Refining a nanobody against a ferredoxin family protein

The starting design is a 123-residue nanobody, modelled against a loop-rich face of a ferredoxin family protein from the TACK group of archaea. All structures and binding outcomes here are computed predictions, not laboratory measurements.

Target sequence: MDIPREEIPWFPSINYEKCIGCLTCVKMCPHNVYDVEGNAPRPVVKNPYECVIGCQSCARMCPNSAINFPSTEELKKTLRELRQKYSR

Starting nanobody: EVQLLESGGGEVQPGGSLRLSCAASGFTFSDHYMSWYRQAPGKQREWVSTISDTGTPDYAESVKGRFTISRDNAKNTLYLQMSSLRAEDTAVYYCARISYERRDGRVIADTVWGQGTLVTVKP

Computed backbone of the complex, before any changes:
């Protein structure tokens, strides 16, 4: 049973009050999740559904803790509900 | 050609102060976030402070309250005022500009570094 990736809200969120524009997240993500805007520069989430479900390596590597993900418990709950929805 | 030239390093006693400068050329300085990094002997280079294009500063926790980053866009110069210096602050300090290129639909992130200026806080 295939759950559409777009129904799973697992992707990074950037707190721009904490972001220092270092682009570490852009450099390290192998899945092309991020893009960059402006000359400052500013990372943006371009392809949220290319983010691997459960991965949060970019949040761990961010030097000023600007990147957030849903909790593991929220992910588990969402997956359980979606599995029930798509089992029929 | 983009160039960043640091100056102002030297030896100080604990509790002393230094002001670092970084002269920038070859780009529109006022459009960019500018940063200071440092590298102590045998350690990885670590972030110290960043100032936004509009002048909003941010600091690593280890230097908050002791270091002040500033910029003078008319002079294309970045500064780091360091006070209450400790032995742990001994390092080569680097001015940095973070930028990127687009190539073949991809983003390639880049950093331009200065040559570094040595700060030694005596034991």
């Amino acid at each position: 049973m295939d759950i559409p990736r777009e129904e799973i809200p697992w992707f990074p969120s950037i707190n721009y009050e904490k972001c220092i524009g270092c682009l570490t997240c852009v450099k390290m993500c192998p899945h092309n999740v991020y893009d960059v805007e402006g000359n400052a520069p500013r990372p943006v989430v371009k392809n949220p559904y290319e983010c691997v479900i459960g991965c949060q390596s970019c949040a761990r590597m961010c030097p000023n803790s600007a990147i957030n993900f849903p909790s593991t418990e929220e992910l588990k709950k969402t997956l359980r509900e979606l599995r029930q929805k798509y089992s029929r | 050609e983009v160039q960043l030239l640091e100056s102002g390093g030297g030896e100080v006693q604990p509790g002393g102060s230094l002001r670092l400068s970084c002269a920038a050329s070859g780009f529109t300085f006022s459009d960019h976030y500018m940063s200071w990094y440092r590298q102590a002997p045998g350690k990885q280079r670590e972030w110290v402070s960043t100032i936004s294009d509009t002048g909003t500063p941010d600091y690593a926790e280890s230097v908050k309250g002791r270091f002040t980053i500033s910029r003078d866009n008319a002079k294309n110069t970045l500064y780091l005022q360091m006070s209450s210096l400790r032995a742990e602050d001994t390092a080569v300090y680097y001015c940095a500009r973070i930028s990127y290129e687009r190539r073949d639909g991809r983003v390639i992130a880049d950093t331009v570094w200065g040559q570094g200026t040595l700060v030694t806080v005596k034991p």

Numbering runs sequentially along each chain, not by an antibody scheme. The nanobody's Y33, W47 and T50 gather around target I20, while its H32 and D58 hydrogen-bond to target N39 and N64 respectively. Its CDR3 loop covers target C22, L23, V26, V36 and P41 and forms a salt bridge with target D35. Each round makes replacements in the incumbent, the best nanobody so far.

Q: In CDR3, I98 rests against target C22, L23 and P41. Does I98Q compromise recognition?

A: Yes, predicted recognition is compromised, and the starting design stays. The variant has no reliable placement, perhaps because glutamine's flexible amide finds no partner on this largely nonpolar patch.

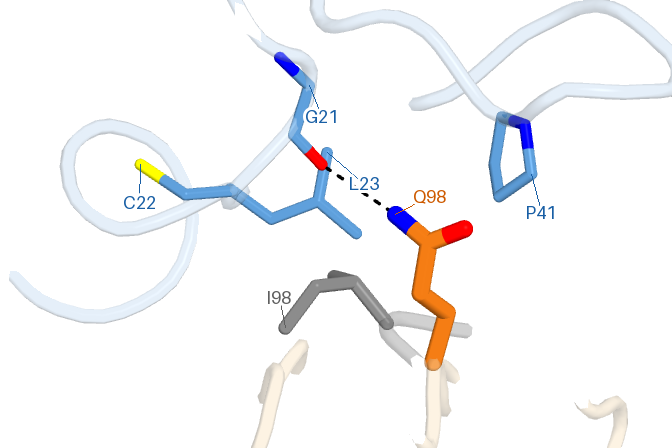
I98Q, with the old side chain gray, the new one orange, and target G21, C22, L23 and P41 blue. Throughout, dashed lines are the polar contacts of just the one model drawn; the text follows the consensus of the predictions, so the two can differ.

Q: H32 bonds to the backbone of target N39, I98 covers its patch, and R103 has no lasting contact. Is combining H32Y, I98Q and R103P neutral for binding?

A: No, it is predicted to be detrimental, and the set is dropped. No dependable pose emerges. I98Q hurts alone and may be explanation enough.

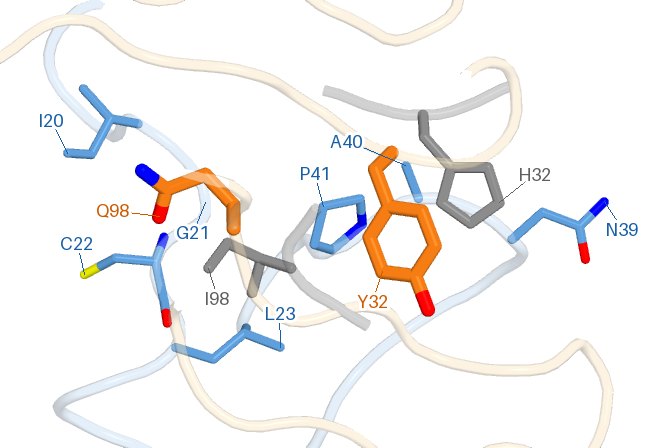
I98Q and H32Y near target C22, L23, N39 and P41.

Q: V107 in CDR3 touches target V26 and V36. Would swapping the incumbent for the V107I variant improve our hit?

A: No, the computed change is lateral, so valine stays. Isoleucine meets the same residues, and its extra carbon seems to add little.

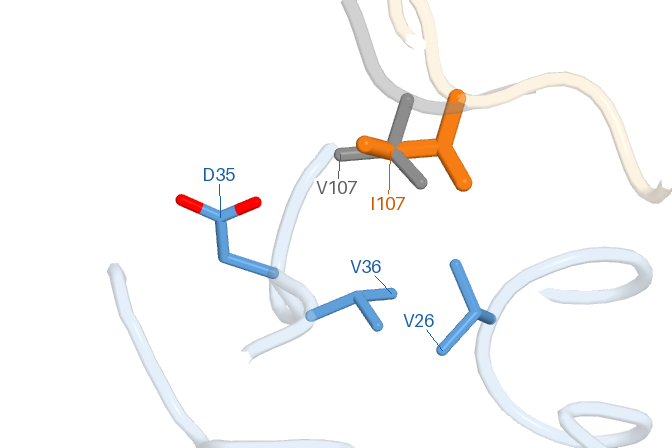
V107I beside target V26, D35 and V36.

Q: D58 in CDR2 bonds to target N64, I98 lies on target C22, L23 and P41, and D104 has no steady partner. Do D58E, I98H and D104Y compromise recognition?

A: No, predicted recognition improves, and all three enter the incumbent. E58 keeps the bond and reaches target I20. H98 lies against target G21 and C22, hydrogen-bonding to the latter's backbone, while Y104 makes no lasting contact. The nanobody loses its bonds to the backbones of target A40 and G38. Histidine may suit this exposed stretch of backbone, but this round cannot apportion credit.

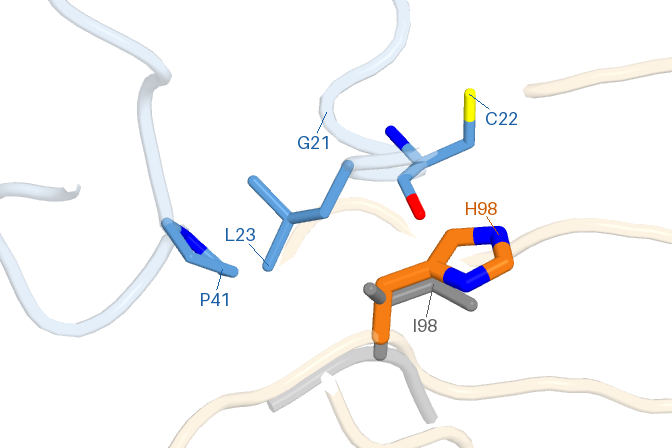
I98H beside target G21, C22, L23 and P41.

Q: Y33 in CDR1 touches target I20 and A40, E58 meets target I20 and N64, and H98 meets target G21 and C22. Is combining Y33N, E58S and H98G neutral?

A: No, it is predicted to be highly detrimental, and the incumbent stands. The variant cannot be placed with confidence. Shrinking these side chains may remove needed packing.

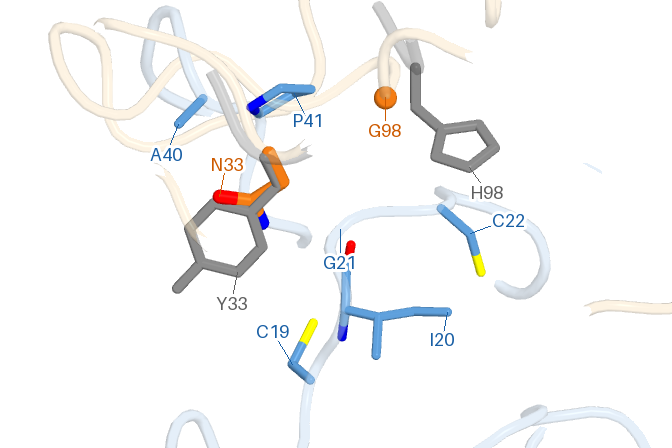
Y33N and H98G laid onto the earlier pose, near target I20, G21, C22 and A40.

Q: T50 touches target I20, R102 pairs with target D35 and bonds to the backbone of target V36, and V107 leans on that valine. Would adopting T50I, R102N and V107P improve our hit?

A: No, a large setback is predicted, and none is kept. The pose is uncertain. Asparagine cannot form the salt bridge and proline may distort CDR3, though neither effect is isolated.

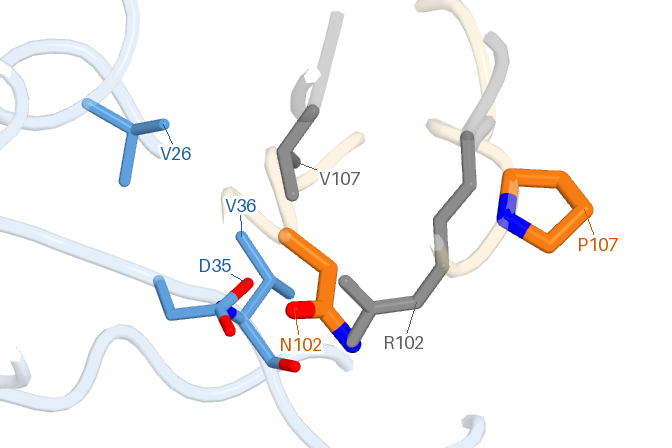
V107P and R102N laid onto the earlier pose, near target V26, D35 and V36.

Q: V107 still leans on target V36. Does V107L compromise recognition?

A: Yes, severely in the prediction, so valine remains. No trustworthy pose results. Since isoleucine was tolerated earlier, the position may need branching next to the backbone, which leucine lacks.

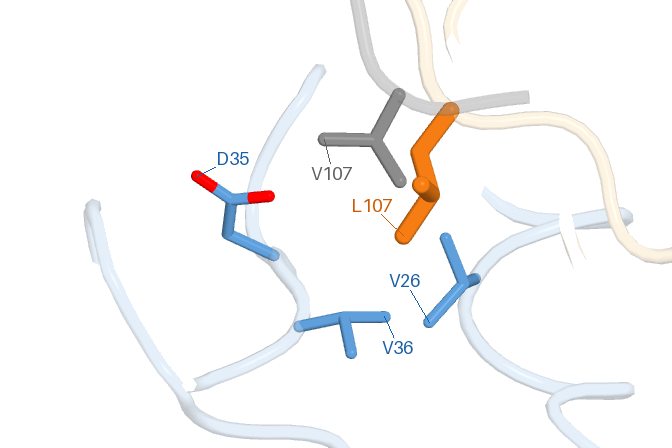
V107L beside target V26, D35 and V36.

Q: E58 touches target I20 and bonds to target N64. Is E58S neutral as far as binding goes?

A: No, it is predicted to be beneficial and is carried forward. Serine only grazes target E17, I20 and N64, but H98 gains contact with target P41, and Y100 regains its bond to the backbone of target G38. A smaller residue here may let CDR3 seat better.

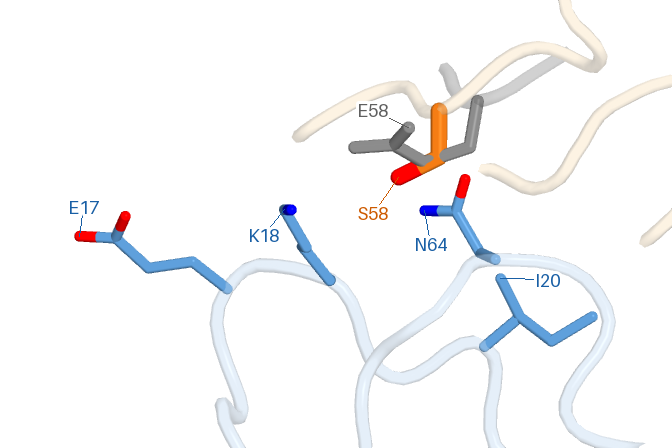
E58S beside target E17, K18, I20 and N64.

Q: H98 now rests on target G21, C22 and P41. Would swapping in H98Y improve our hit?

A: No, the modelled change is lateral, and histidine stays. Tyrosine keeps those contacts and adds target I20, suggesting that another flat ring fits but extra reach earns little.

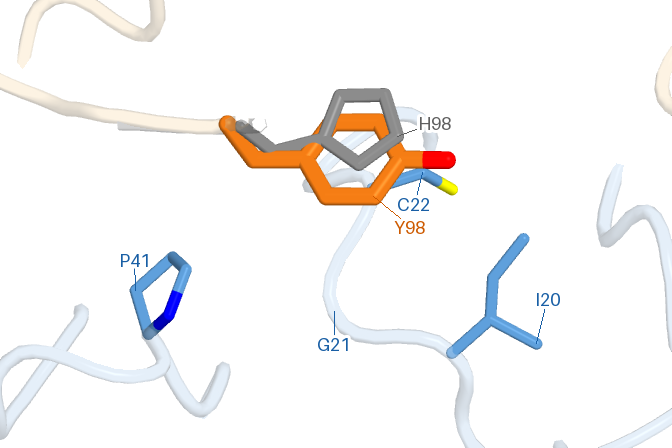
H98Y beside target I20, G21, C22 and P41.

Q: With H98 on those same residues, does restoring the original side chain through H98I compromise recognition?

A: Yes, predicted recognition falls sharply, and histidine is retained. Isoleucine touches only target C22. A ring probably lies better against target G21, which supports a role for histidine in the fourth round's gain.

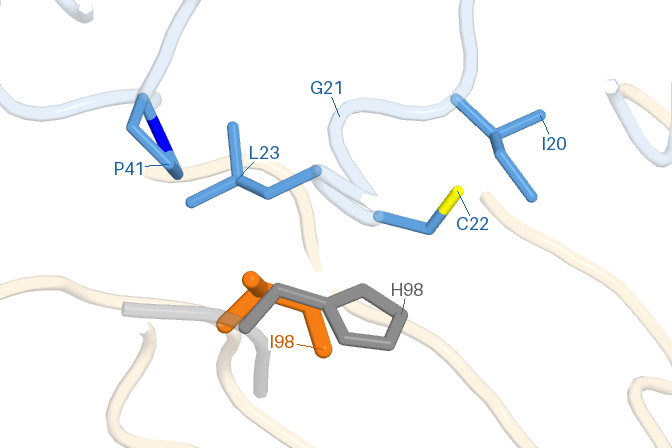
H98I beside target I20, G21, C22, L23 and P41.

Q: H98 covers target G21, C22 and P41; Y100 meets target L23, V36, G38 and P41; and A109 touches target L23 and K27. Is combining H98R, Y100I and A109V neutral?

A: No, it is computed to be very detrimental and is discarded. No pose is convincing. Losing both rings or crowding the alanine's site could be responsible.

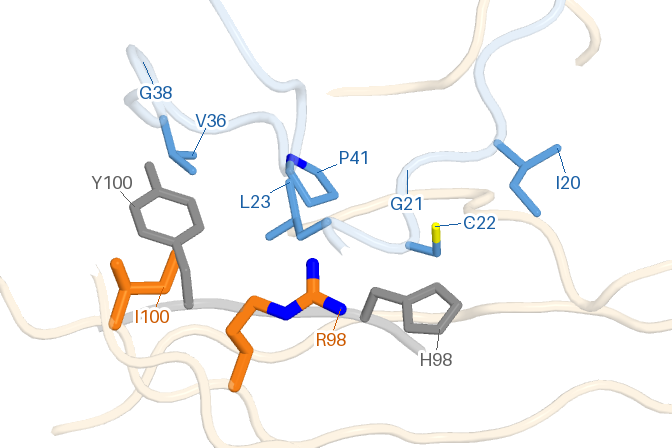
Y100I and H98R near target C22, L23, V36, G38 and P41.

Q: S99 in CDR3 only brushes target L23 and P41. Would trading the incumbent for the S99P variant improve our hit?

A: No, a major setback is expected, so serine stays. The variant finds no reliable position. Proline restricts the backbone and may misalign the neighbouring H98 and Y100.

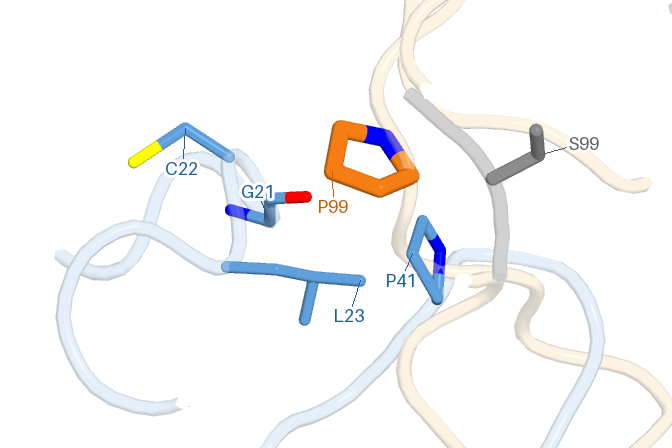
S99P laid onto the earlier pose, near target G21, C22, L23 and P41.

Q: Y33 touches target I20 and shares a backbone bond with target A40, S58 makes only glancing contacts, and R102 holds target D35 and V36. Do Y33M, S58L and R102I compromise recognition?

A: Yes, predicted recognition suffers greatly, and the incumbent holds. With no credible pose the cause is unclear, though removing the salt bridge is again a candidate.

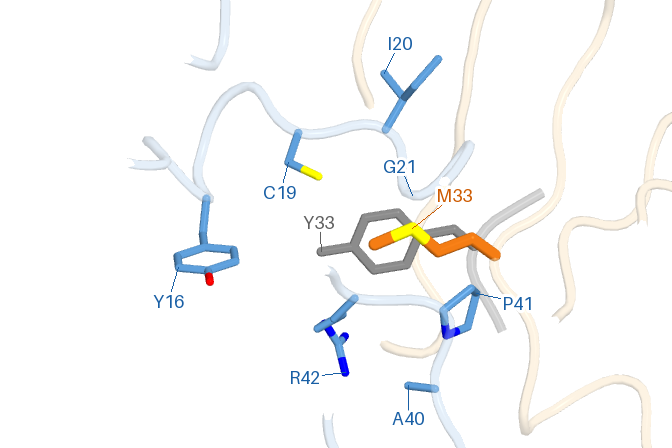
Y33M near target I20, G21, A40 and P41.

Q: Y33 still lies against target I20 and A40. Is Y33N alone a neutral change?

A: No, it is predicted to be beneficial and joins the incumbent. Asparagine hydrogen-bonds to the backbone of target I20 while keeping the packing and backbone bond with target A40. Nanobody D31 gains its own backbone bond to that alanine, so the short polar side chain may let CDR1 settle closer. This design differs from the fifth round's variant only at position 98, which traces that setback to H98G.

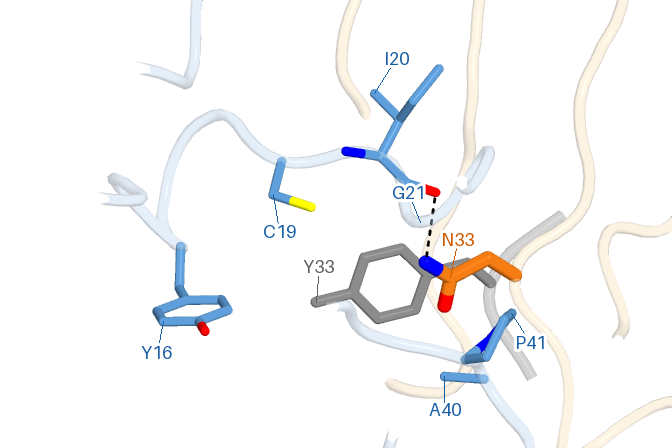
Y33N near target I20, G21, A40 and P41.

Q: H98 continues to cover target G21, C22 and P41. Would switching to H98W improve our hit?

A: No, the predicted setback is large, and histidine stays. Tryptophan keeps those contacts and adds target I20, but H32 loses its packing against target N39, as does Y100 against target L23. The double ring may push other binder residues out of place.

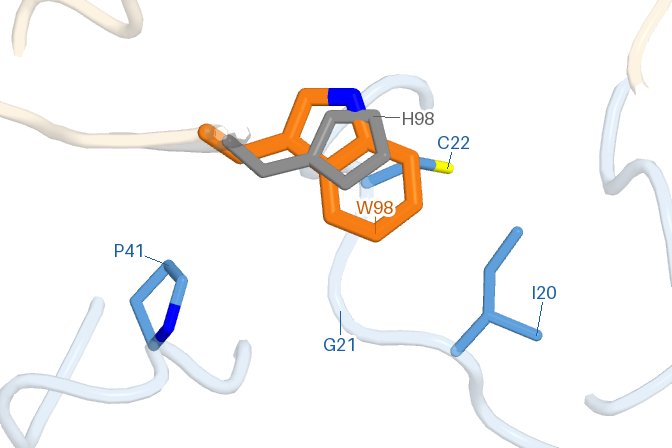
H98W beside target I20, G21, C22 and P41.

Q: T50 touches target I20, H98 covers target G21, C22 and P41, and S99 skims target L23 and P41. Do T50M, H98I and S99L compromise recognition?

A: Yes, computed recognition is far poorer, and none is adopted. M50 still meets target I20, I98 touches target C22, L23 and P41, and L99 grazes target L23. These contacts explain little, although H98I was already costly alone.

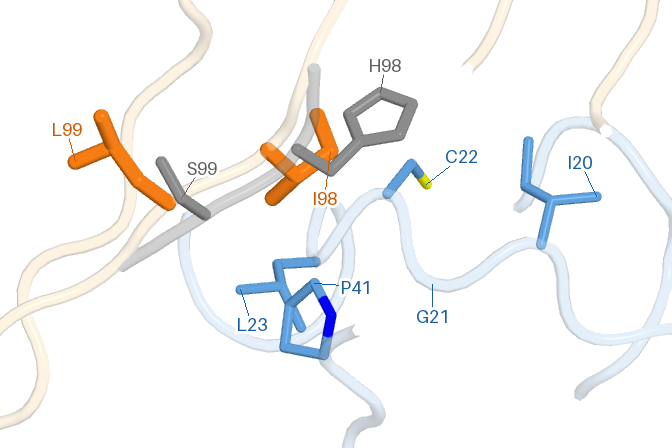
H98I and S99L near target I20, G21, C22, L23 and P41.

The best design carries Y33N, D58S, I98H and D104Y. It has a confidently modelled interface and is predicted to bind far better than the start.

Final nanobody: EVQLLESGGGEVQPGGSLRLSCAASGFTFSDHNMSWYRQAPGKQREWVSTISDTGTPSYAESVKGRFTISRDNAKNTLYLQMSSLRAEDTAVYYCARHSYERRYGRVIADTVWGQGTLVTVKP

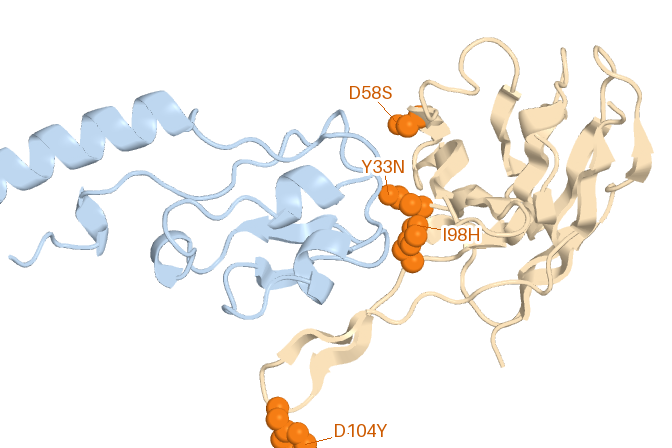
The final complex, with the target pale blue, the nanobody pale orange, and side chains that differ from the start as orange spheres.

Against this target, the predictions favor a binder that hydrogen-bonds to exposed loop backbone while covering the nonpolar residues nearby. In CDR1, that means D31, H32 and a short, polar N33 bonding to the backbone at target I20, N39 and A40. W47 and T50 cover target I20, and a small serine at binder position 58 does better than glutamate despite touching less.

In CDR3, the predictions favor a single flat ring at 98, histidine or tyrosine, over target G21, C22 and P41, and valine or isoleucine at 107 against target V26 and V36. The aromatic Y100, the positive R102 opposite target D35 and the small A109 seem worth keeping, though they were replaced only in combinations. Y104 has no demonstrated role. The predictions disfavor glutamine, glycine, isoleucine or tryptophan at 98, proline at 99 and leucine at 107.